# Tuning a nanobody against Laceyella YqfC

The target is sporulation protein YqfC from Laceyella.

Target sequence: MRKWASDFFDLPADVTQELPRVEMLGSSQCLVENIRDVERFEPQQLTLKLTQGRLSIRGQSLNIKTITPGMILIEGQIHSLSYEE

Starting nanobody, numbered sequentially along the chain: DVQLQESGGGSVQAGGSLTLSCTASGLTDDDDLMGWYRQAPGKERELIATIELDGSTWYKDSVQGRFIITRDNTGDNTKSTVTLQMNRLKPEDTAVYYCNTIAEARNPGTWGQGTRVTVSS

The two are predicted to dock like this:
Amino acid sequence: MRKWASDFFDLPADVTQELPRVEMLGSSQCLVENIRDVERFEPQQLTLKLTQGRLSIRGQSLNIKTITPGMILIEGQIHSLSYEE
Amino acid sequence: DVQLQESGGGSVQAGGSLTLSCTASGLTDDDDLMGWYRQAPGKERELIATIELDGSTWYKDSVQGRFIITRDNTGDNTKSTVTLQMNRLKPEDTAVYYCNTIAEARNPGTWGQGTRVTVSS
């Protein structure tokens, strides 16, 4: 999946390997790859540090289902996602 | 009800080591992911390390390579002991340290008293 993005959009492979990838299962689960850190974790908001900027995930009853180096699986009621500086 | 008790804090010179311990009871099937948090003076509580029931770990960048989280995987499924070995401590690590399950951290009423760590230059 990450490899096709670089081929499809004519991007260098190392740029696409650093980009966050967000996969949604409806509004109940969100998998984020290529994160650098978890900056904020509250029931209504997760803030994930990225290579550049942040991803803010807002909702209700948010929880971390799994976290490993560079990947996080979030569950709950997800209302919005915002890229932030 | 989940009950959490932290211990092992203290004062240490920079470069030193401390081992924190957390006993948790009243756990349910939703409490598989455990974590350590810390709150420095004037700052918000931050998640610094996690450990899953199967032993898989995650560390915040600021502690990666210096802190080691471990977990007792034996005994009663409603109880757990989680340990944080902190090495090469820096003054920036000065904080009150808390443990929780990740699921219960969403509930303000579940937090323990924490254990204070002071690292002097």

Every structure here is predicted, and every outcome is computed from those models rather than measured.

## Design 1: Trp58→Gln

The nanobody's Trp58, in CDR2, rests against target Val38 and Ile67. Glutamine replaces its broad ring with a smaller, polar side chain.

The predicted effect is strongly negative, and the starting design remains the incumbent, the best so far. The variant cannot be placed confidently on YqfC, probably because glutamine covers those hydrophobic residues poorly.

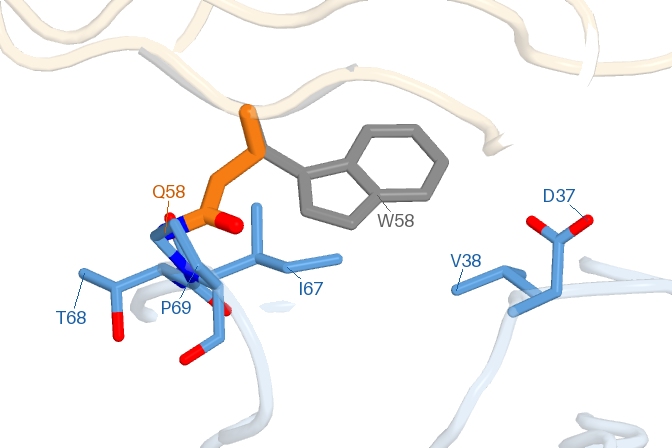
Trp58→Gln laid onto the earlier pose, with the old side chain gray, the new one orange, and target residues including Val38 and Ile67 blue. Each close-up shows one of several predicted models, with close polar atoms joined by dashes; the text goes by what most predictions agree on, which may be fewer bonds.

## Design 2: Leu33→Glu

In CDR1, Leu33 touches target Ile64, and this mutation gives it a charged replacement.

The predicted effect is negative, with no reliable binding pose. A carboxylate is costly to pull out of water, and an isoleucine neighbor likely offers little in return.

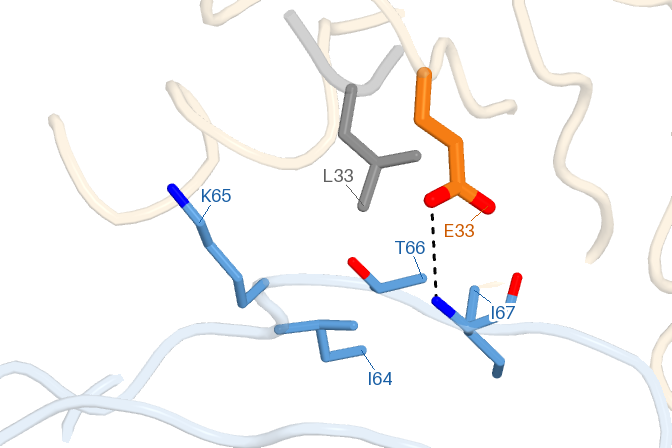
Leu33→Glu beside target Ile64 through Ile67.

## Design 3: Trp58→Tyr/Ala103→Leu

Tyrosine takes over from Trp58 against target Val38 and Ile67, while CDR3's Ala103, which grazes target Asn63, grows to leucine.

Together they have a negative predicted effect, and the pose becomes uncertain. The smaller ring may cover too little surface, though either mutation could be responsible.

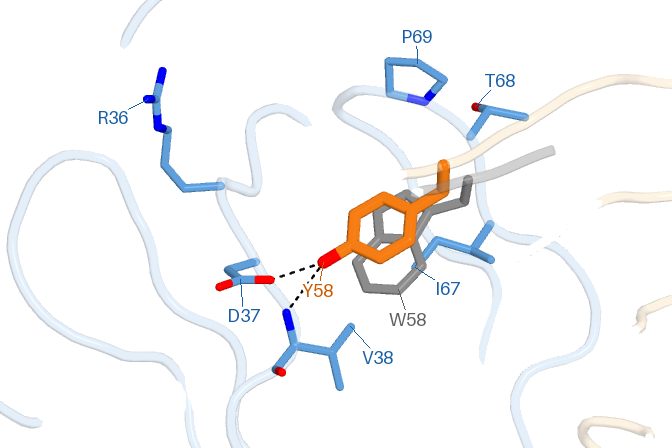
Trp58→Tyr with target Asp37, Val38, Ile67 and Thr68.

## Design 4: Ile102→Lys

Ile102 in CDR3 lies against target Phe41 and Ile64. Lysine is longer, more flexible and charged.

The predicted effect is neutral, so the incumbent stays. Lys102 finds no lasting partner, and binder Arg106 loses its hydrogen bond to the backbone of target Ser61. Apparently the isoleucine side chain brings little net benefit despite its contacts.

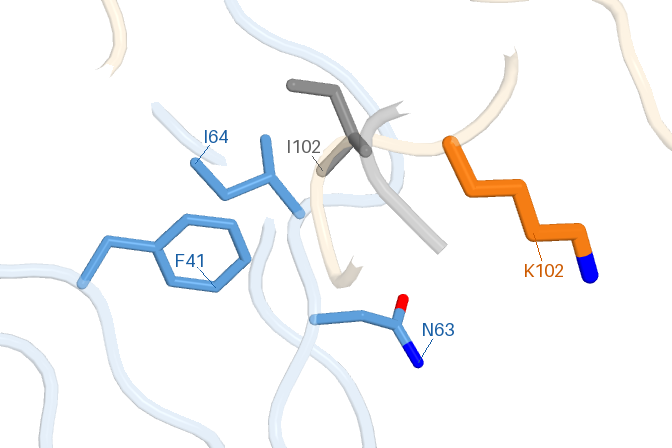
Ile102→Lys near target Phe41, Asn63 and Ile64.

## Design 5: Leu33→Ala

Here the leucine that meets target Ile64 is trimmed to a methyl group.

The predicted effect is large and negative, and no convincing pose emerges. Since alanine adds no charge, the likely cause is lost hydrophobic bulk, either against the target or in support of the nanobody's own loops.

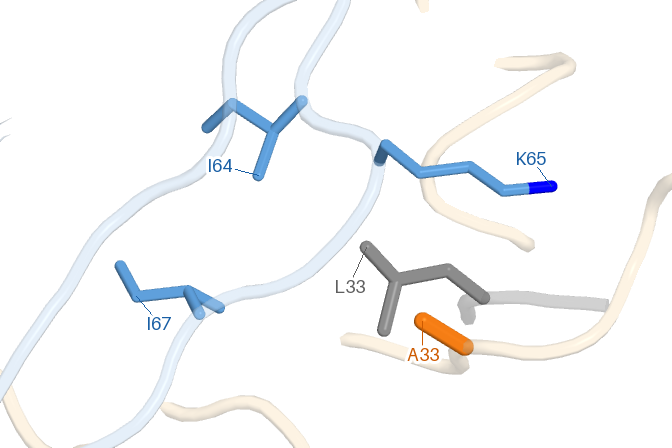
Leu33→Ala with target Ile64, Lys65 and Ile67.

## Design 6: Glu52→Asp/Ala103→Leu

CDR2's Glu52, in light contact with target Thr66 and Ile67, is shortened by a carbon. Ala103, beside target Asn63, again becomes leucine.

The pair is neutral in its predicted effect and is not kept. Asp52 has no consistent contact, and Leu103 still only brushes Asn63. Leucine's apparent harmlessness here hints that losing Trp58 was the trouble in design 3.

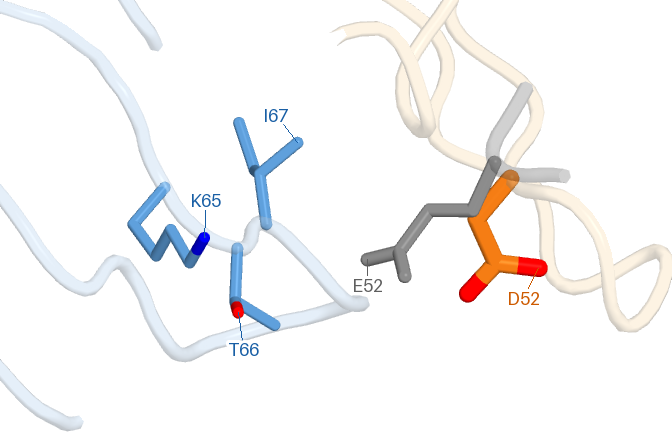
Glu52→Asp beside target Lys65, Thr66 and Ile67.

## Design 7: Arg106→Phe

Arg106 in CDR3 leans on target Pro43 and Asn63 and hydrogen-bonds to the backbone of Ser61. Phenylalanine exchanges that charged group for a nonpolar ring.

The predicted effect is strongly positive, making this the new incumbent. Phe106 settles against target Phe41, Glu42 and Pro43. Binder Leu47 also reaches Phe41, and Ile102 gains a backbone hydrogen bond to target Asn63. Aromatic and proline rings are good partners for phenylalanine, which probably outweighs the arginine's lost bond.

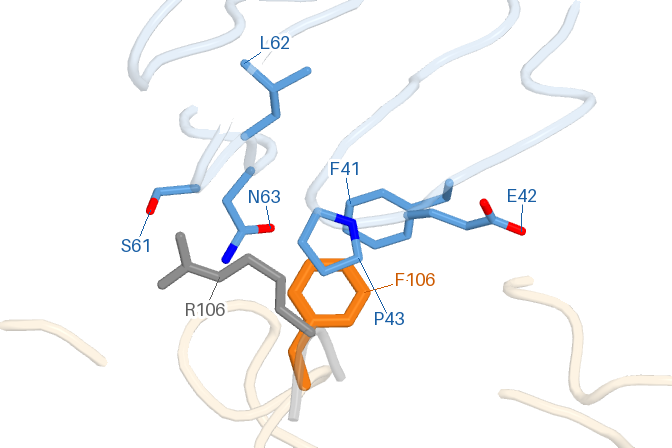
Arg106→Phe among target Phe41, Glu42, Pro43, Ser61 and Asn63.

## Design 8: Ser56→Thr

With Phe106 carried forward, CDR2's Ser56, which has no regular contact with YqfC, gains a methyl group.

The predicted effect is neutral, and serine stays. Thr56 meets target Thr68, and binder Tyr37 and Ala105 now touch target Phe41, yet these extra contacts bring no clear advantage.

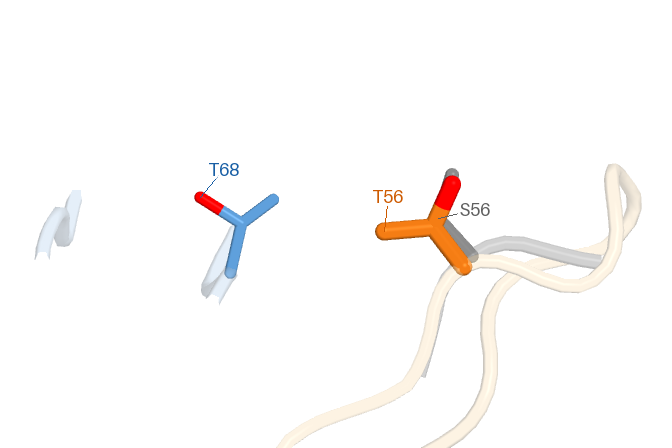
Ser56→Thr next to target Thr68.

## Design 9: Ile102→Gly

In the incumbent, Ile102 contacts target Phe41 and Ile64 while its backbone bonds to Asn63. Glycine removes the side chain altogether.

This has a positive predicted effect, and Gly102 joins the incumbent. It makes a backbone-to-backbone hydrogen bond with target Ile64. CDR1 engages too: Asp30's backbone bonds to target Asn63, Asp32 forms a salt bridge with target Lys65, and Leu33 gains packing against Ile64.

In exchange, binder Leu47 leaves target Phe41, Trp58 leaves target Val38, and Lys60 loses its bond to the Val38 backbone. Glycine's small size and flexibility may let CDR3 lie closer to the target strand.

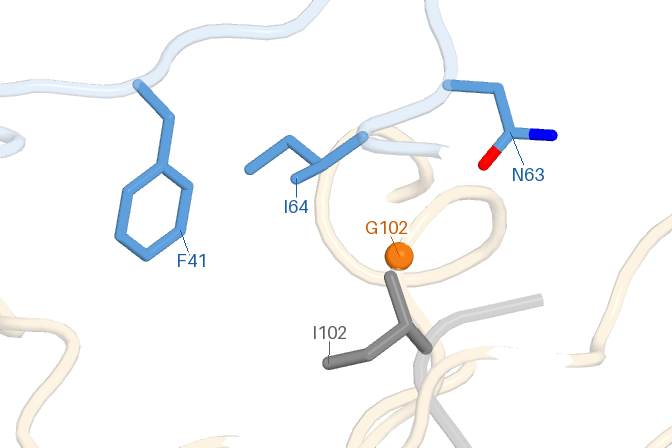
Ile102→Gly with target Phe41, Asn63 and Ile64.

## Design 10: Leu33→Val/Ala105→Met

Leu33, now against target Ile64 and Ile67, shrinks to valine. Ala105 in CDR3, touching target Phe41, lengthens to methionine.

The predicted effect is positive, and both are carried forward. Val33 only skims target residues 64 to 67, whereas Met105 spans Phe41 and Ile64. The flexible methionine may take over packing that leucine gives up, but neither mutation is tested alone.

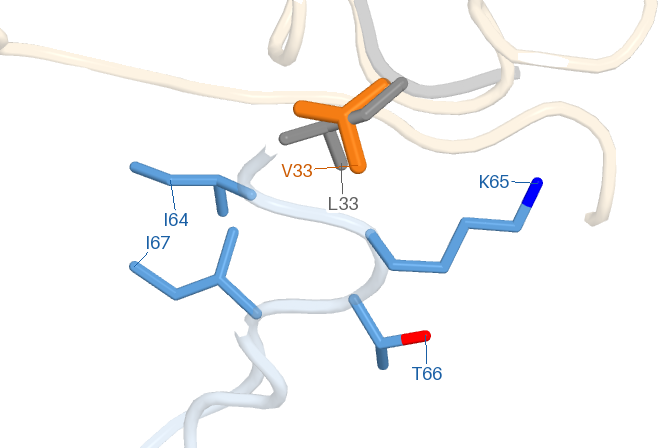
Leu33→Val alongside target Ile64 through Ile67.

## Design 11: Phe106→Tyr

By now Phe106 nestles among target Phe41, Leu46, Leu62, Asn63 and Ile64. Tyrosine adds a hydroxyl to the tip of its ring.

That addition has a strongly negative predicted effect, leaving no dependable pose. This largely hydrophobic pocket probably lacks either the room or a hydrogen-bond partner for the hydroxyl.

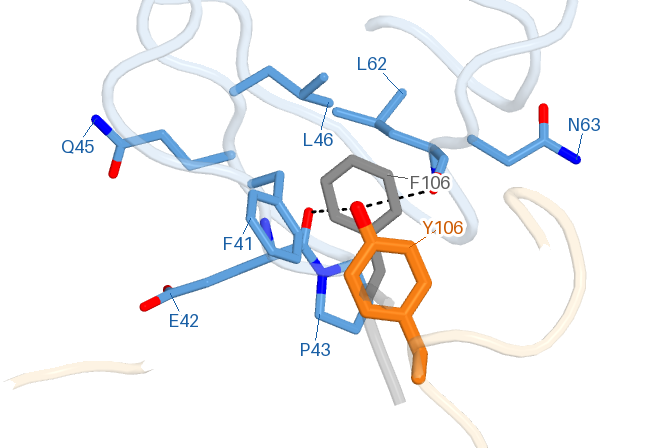
Phe106→Tyr amid target Phe41, Leu46, Leu62 and Asn63.

## Design 12: Val33→Tyr

Val33, in glancing contact with target Ile64 through Ile67, becomes a much larger aromatic residue.

The predicted effect is sharply negative. Tyr33 presses on target Ile64 and Lys65 and hydrogen-bonds to the Ile64 backbone, and binder Leu47, Trp58 and Phe106 pick up contacts. However, binder Asp32 loses its salt bridge to Lys65, Glu52 its packing on Thr66, and Leu47 its contact with Val38. The ring may wedge the interface into a less favorable arrangement.

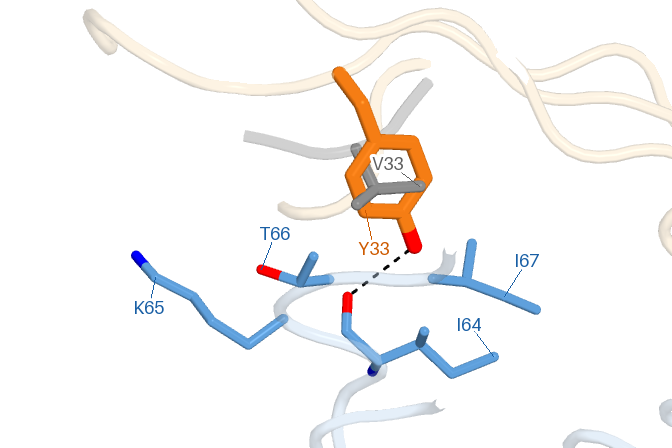
Val33→Tyr with target Ile64 through Ile67.

## Design 13: Asn107→Asp

CDR3's Asn107 has no persistent target contact. Aspartate keeps its shape and adds a charge.

Here the predicted effect is negative. Asp107 just reaches target Pro43, while binder Leu47 and Phe106 gain contacts with Phe41 and Glu42, respectively. The salt bridge from Asp32 to target Lys65 disappears, as do Ala103's packing and backbone bond with target Asn63. The charge may shift CDR3, though the contacts do not show how.

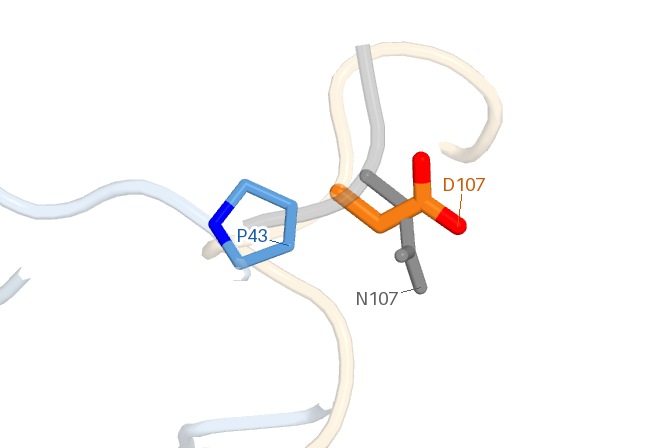
Asn107→Asp near target Pro43.

## Design 14: Ala103→Val/Phe106→Ile

Ala103 sits against target Asn63 and bonds to it through its backbone, while Phe106 fills the pocket by target Phe41. Both become beta-branched residues.

The combined predicted effect is strongly negative, and the nanobody has no clear placement. Isoleucine may fill the pocket less well than a flat ring, or valine may distort the loop. This design cannot separate the two.

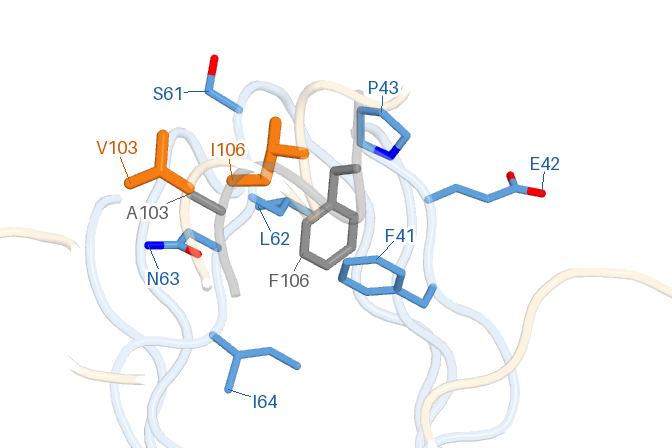
Ala103→Val/Phe106→Ile with target Phe41, Pro43, Leu62, Asn63 and Ile64.

## Design 15: Thr50→Trp/Glu52→Lys

In CDR2, Thr50 touches target Ile67, and Glu52 rests on Thr66 while hydrogen-bonding to the Ile67 backbone. One mutation adds bulk and the other reverses a charge.

A large negative predicted effect follows, with no trustworthy pose. Tryptophan could crowd Ile67, and lysine probably cannot reproduce glutamate's hydrogen bond. Either or both may matter.

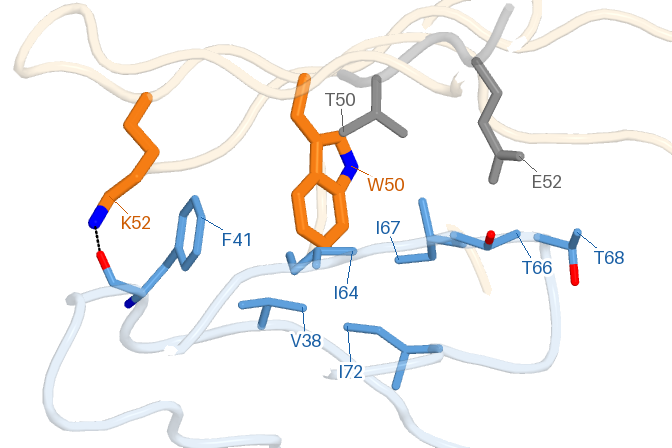
Thr50→Trp/Glu52→Lys near target Val38, Thr66, Ile67 and Thr68.

## Design 16: Gly102→Asp

Gly102 pairs its backbone with that of target Ile64. Aspartate puts a short, charged side chain there.

The predicted effect is heavily negative, and the pose is unresolved. Isoleucine and lysine both allowed a pose in earlier designs, so size alone is an incomplete explanation. Aspartate may hold its charge too near the paired backbones, in an interface now fitted around glycine.

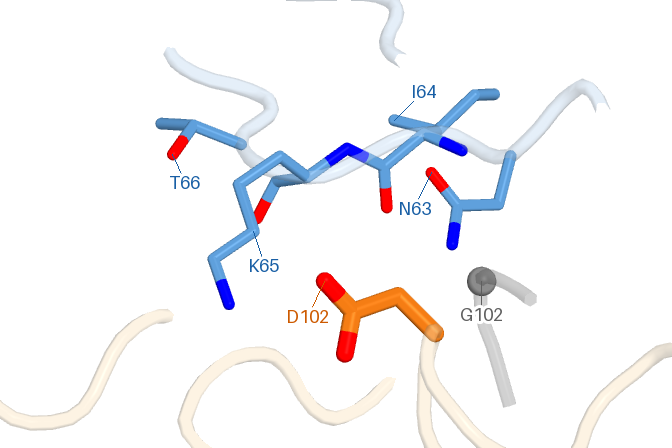
Gly102→Asp beside target Asn63 through Thr66.

## What YqfC wants from a binder

The best design overall is design 10, carrying Leu33→Val/Ile102→Gly/Ala105→Met/Arg106→Phe. Relative to the start, the predicted effect is strongly positive, and the interface is modelled with confidence.

Final sequence: DVQLQESGGGSVQAGGSLTLSCTASGLTDDDDVMGWYRQAPGKERELIATIELDGSTWYKDSVQGRFIITRDNTGDNTKSTVTLQMNRLKPEDTAVYYCNTGAEMFNPGTWGQGTRVTVSS

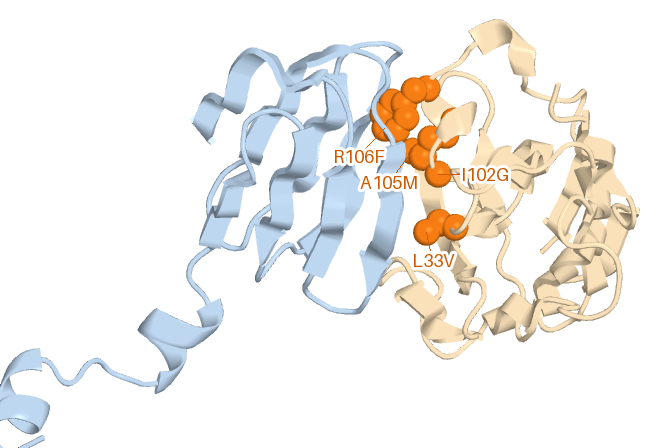
The final complex, with the target pale blue, the binder pale orange and the mutated side chains as orange spheres.

The predictions favor nonpolar coverage of target Phe41 and Ile64. Phenylalanine at binder position 106 gives the clearest gain, and in the final model it also reaches target Leu46 and Leu62. Met105 lies alongside it, while framework Tyr37, Arg45 and Trp111 gather around Phe41.

They also favor a close fit along target Asn63 to Thr68. That means glycine at binder position 102 for backbone pairing, and a medium hydrophobic residue at 33: leucine, or valine together with Met105. The backbones of binder Asp29, Asp30 and Ala103 add hydrogen bonds, and Thr50, Glu52 and the large Trp58 ring cover the Ile67 end. Complementary charges complete the model, with binder Asp32, Glu44 and Lys60 meeting target Lys65, Arg40 and Asp37, respectively.

On the binder, the predictions disfavor tyrosine at 106, aspartate at 102 or 107, glutamine at 58, and a tiny, acidic or bulky aromatic residue at 33. They also disfavor Val103 paired with Ile106, and Trp50 paired with Lys52. Extra contacts alone are no guarantee of a predicted gain, especially when they displace existing ones along the target strand.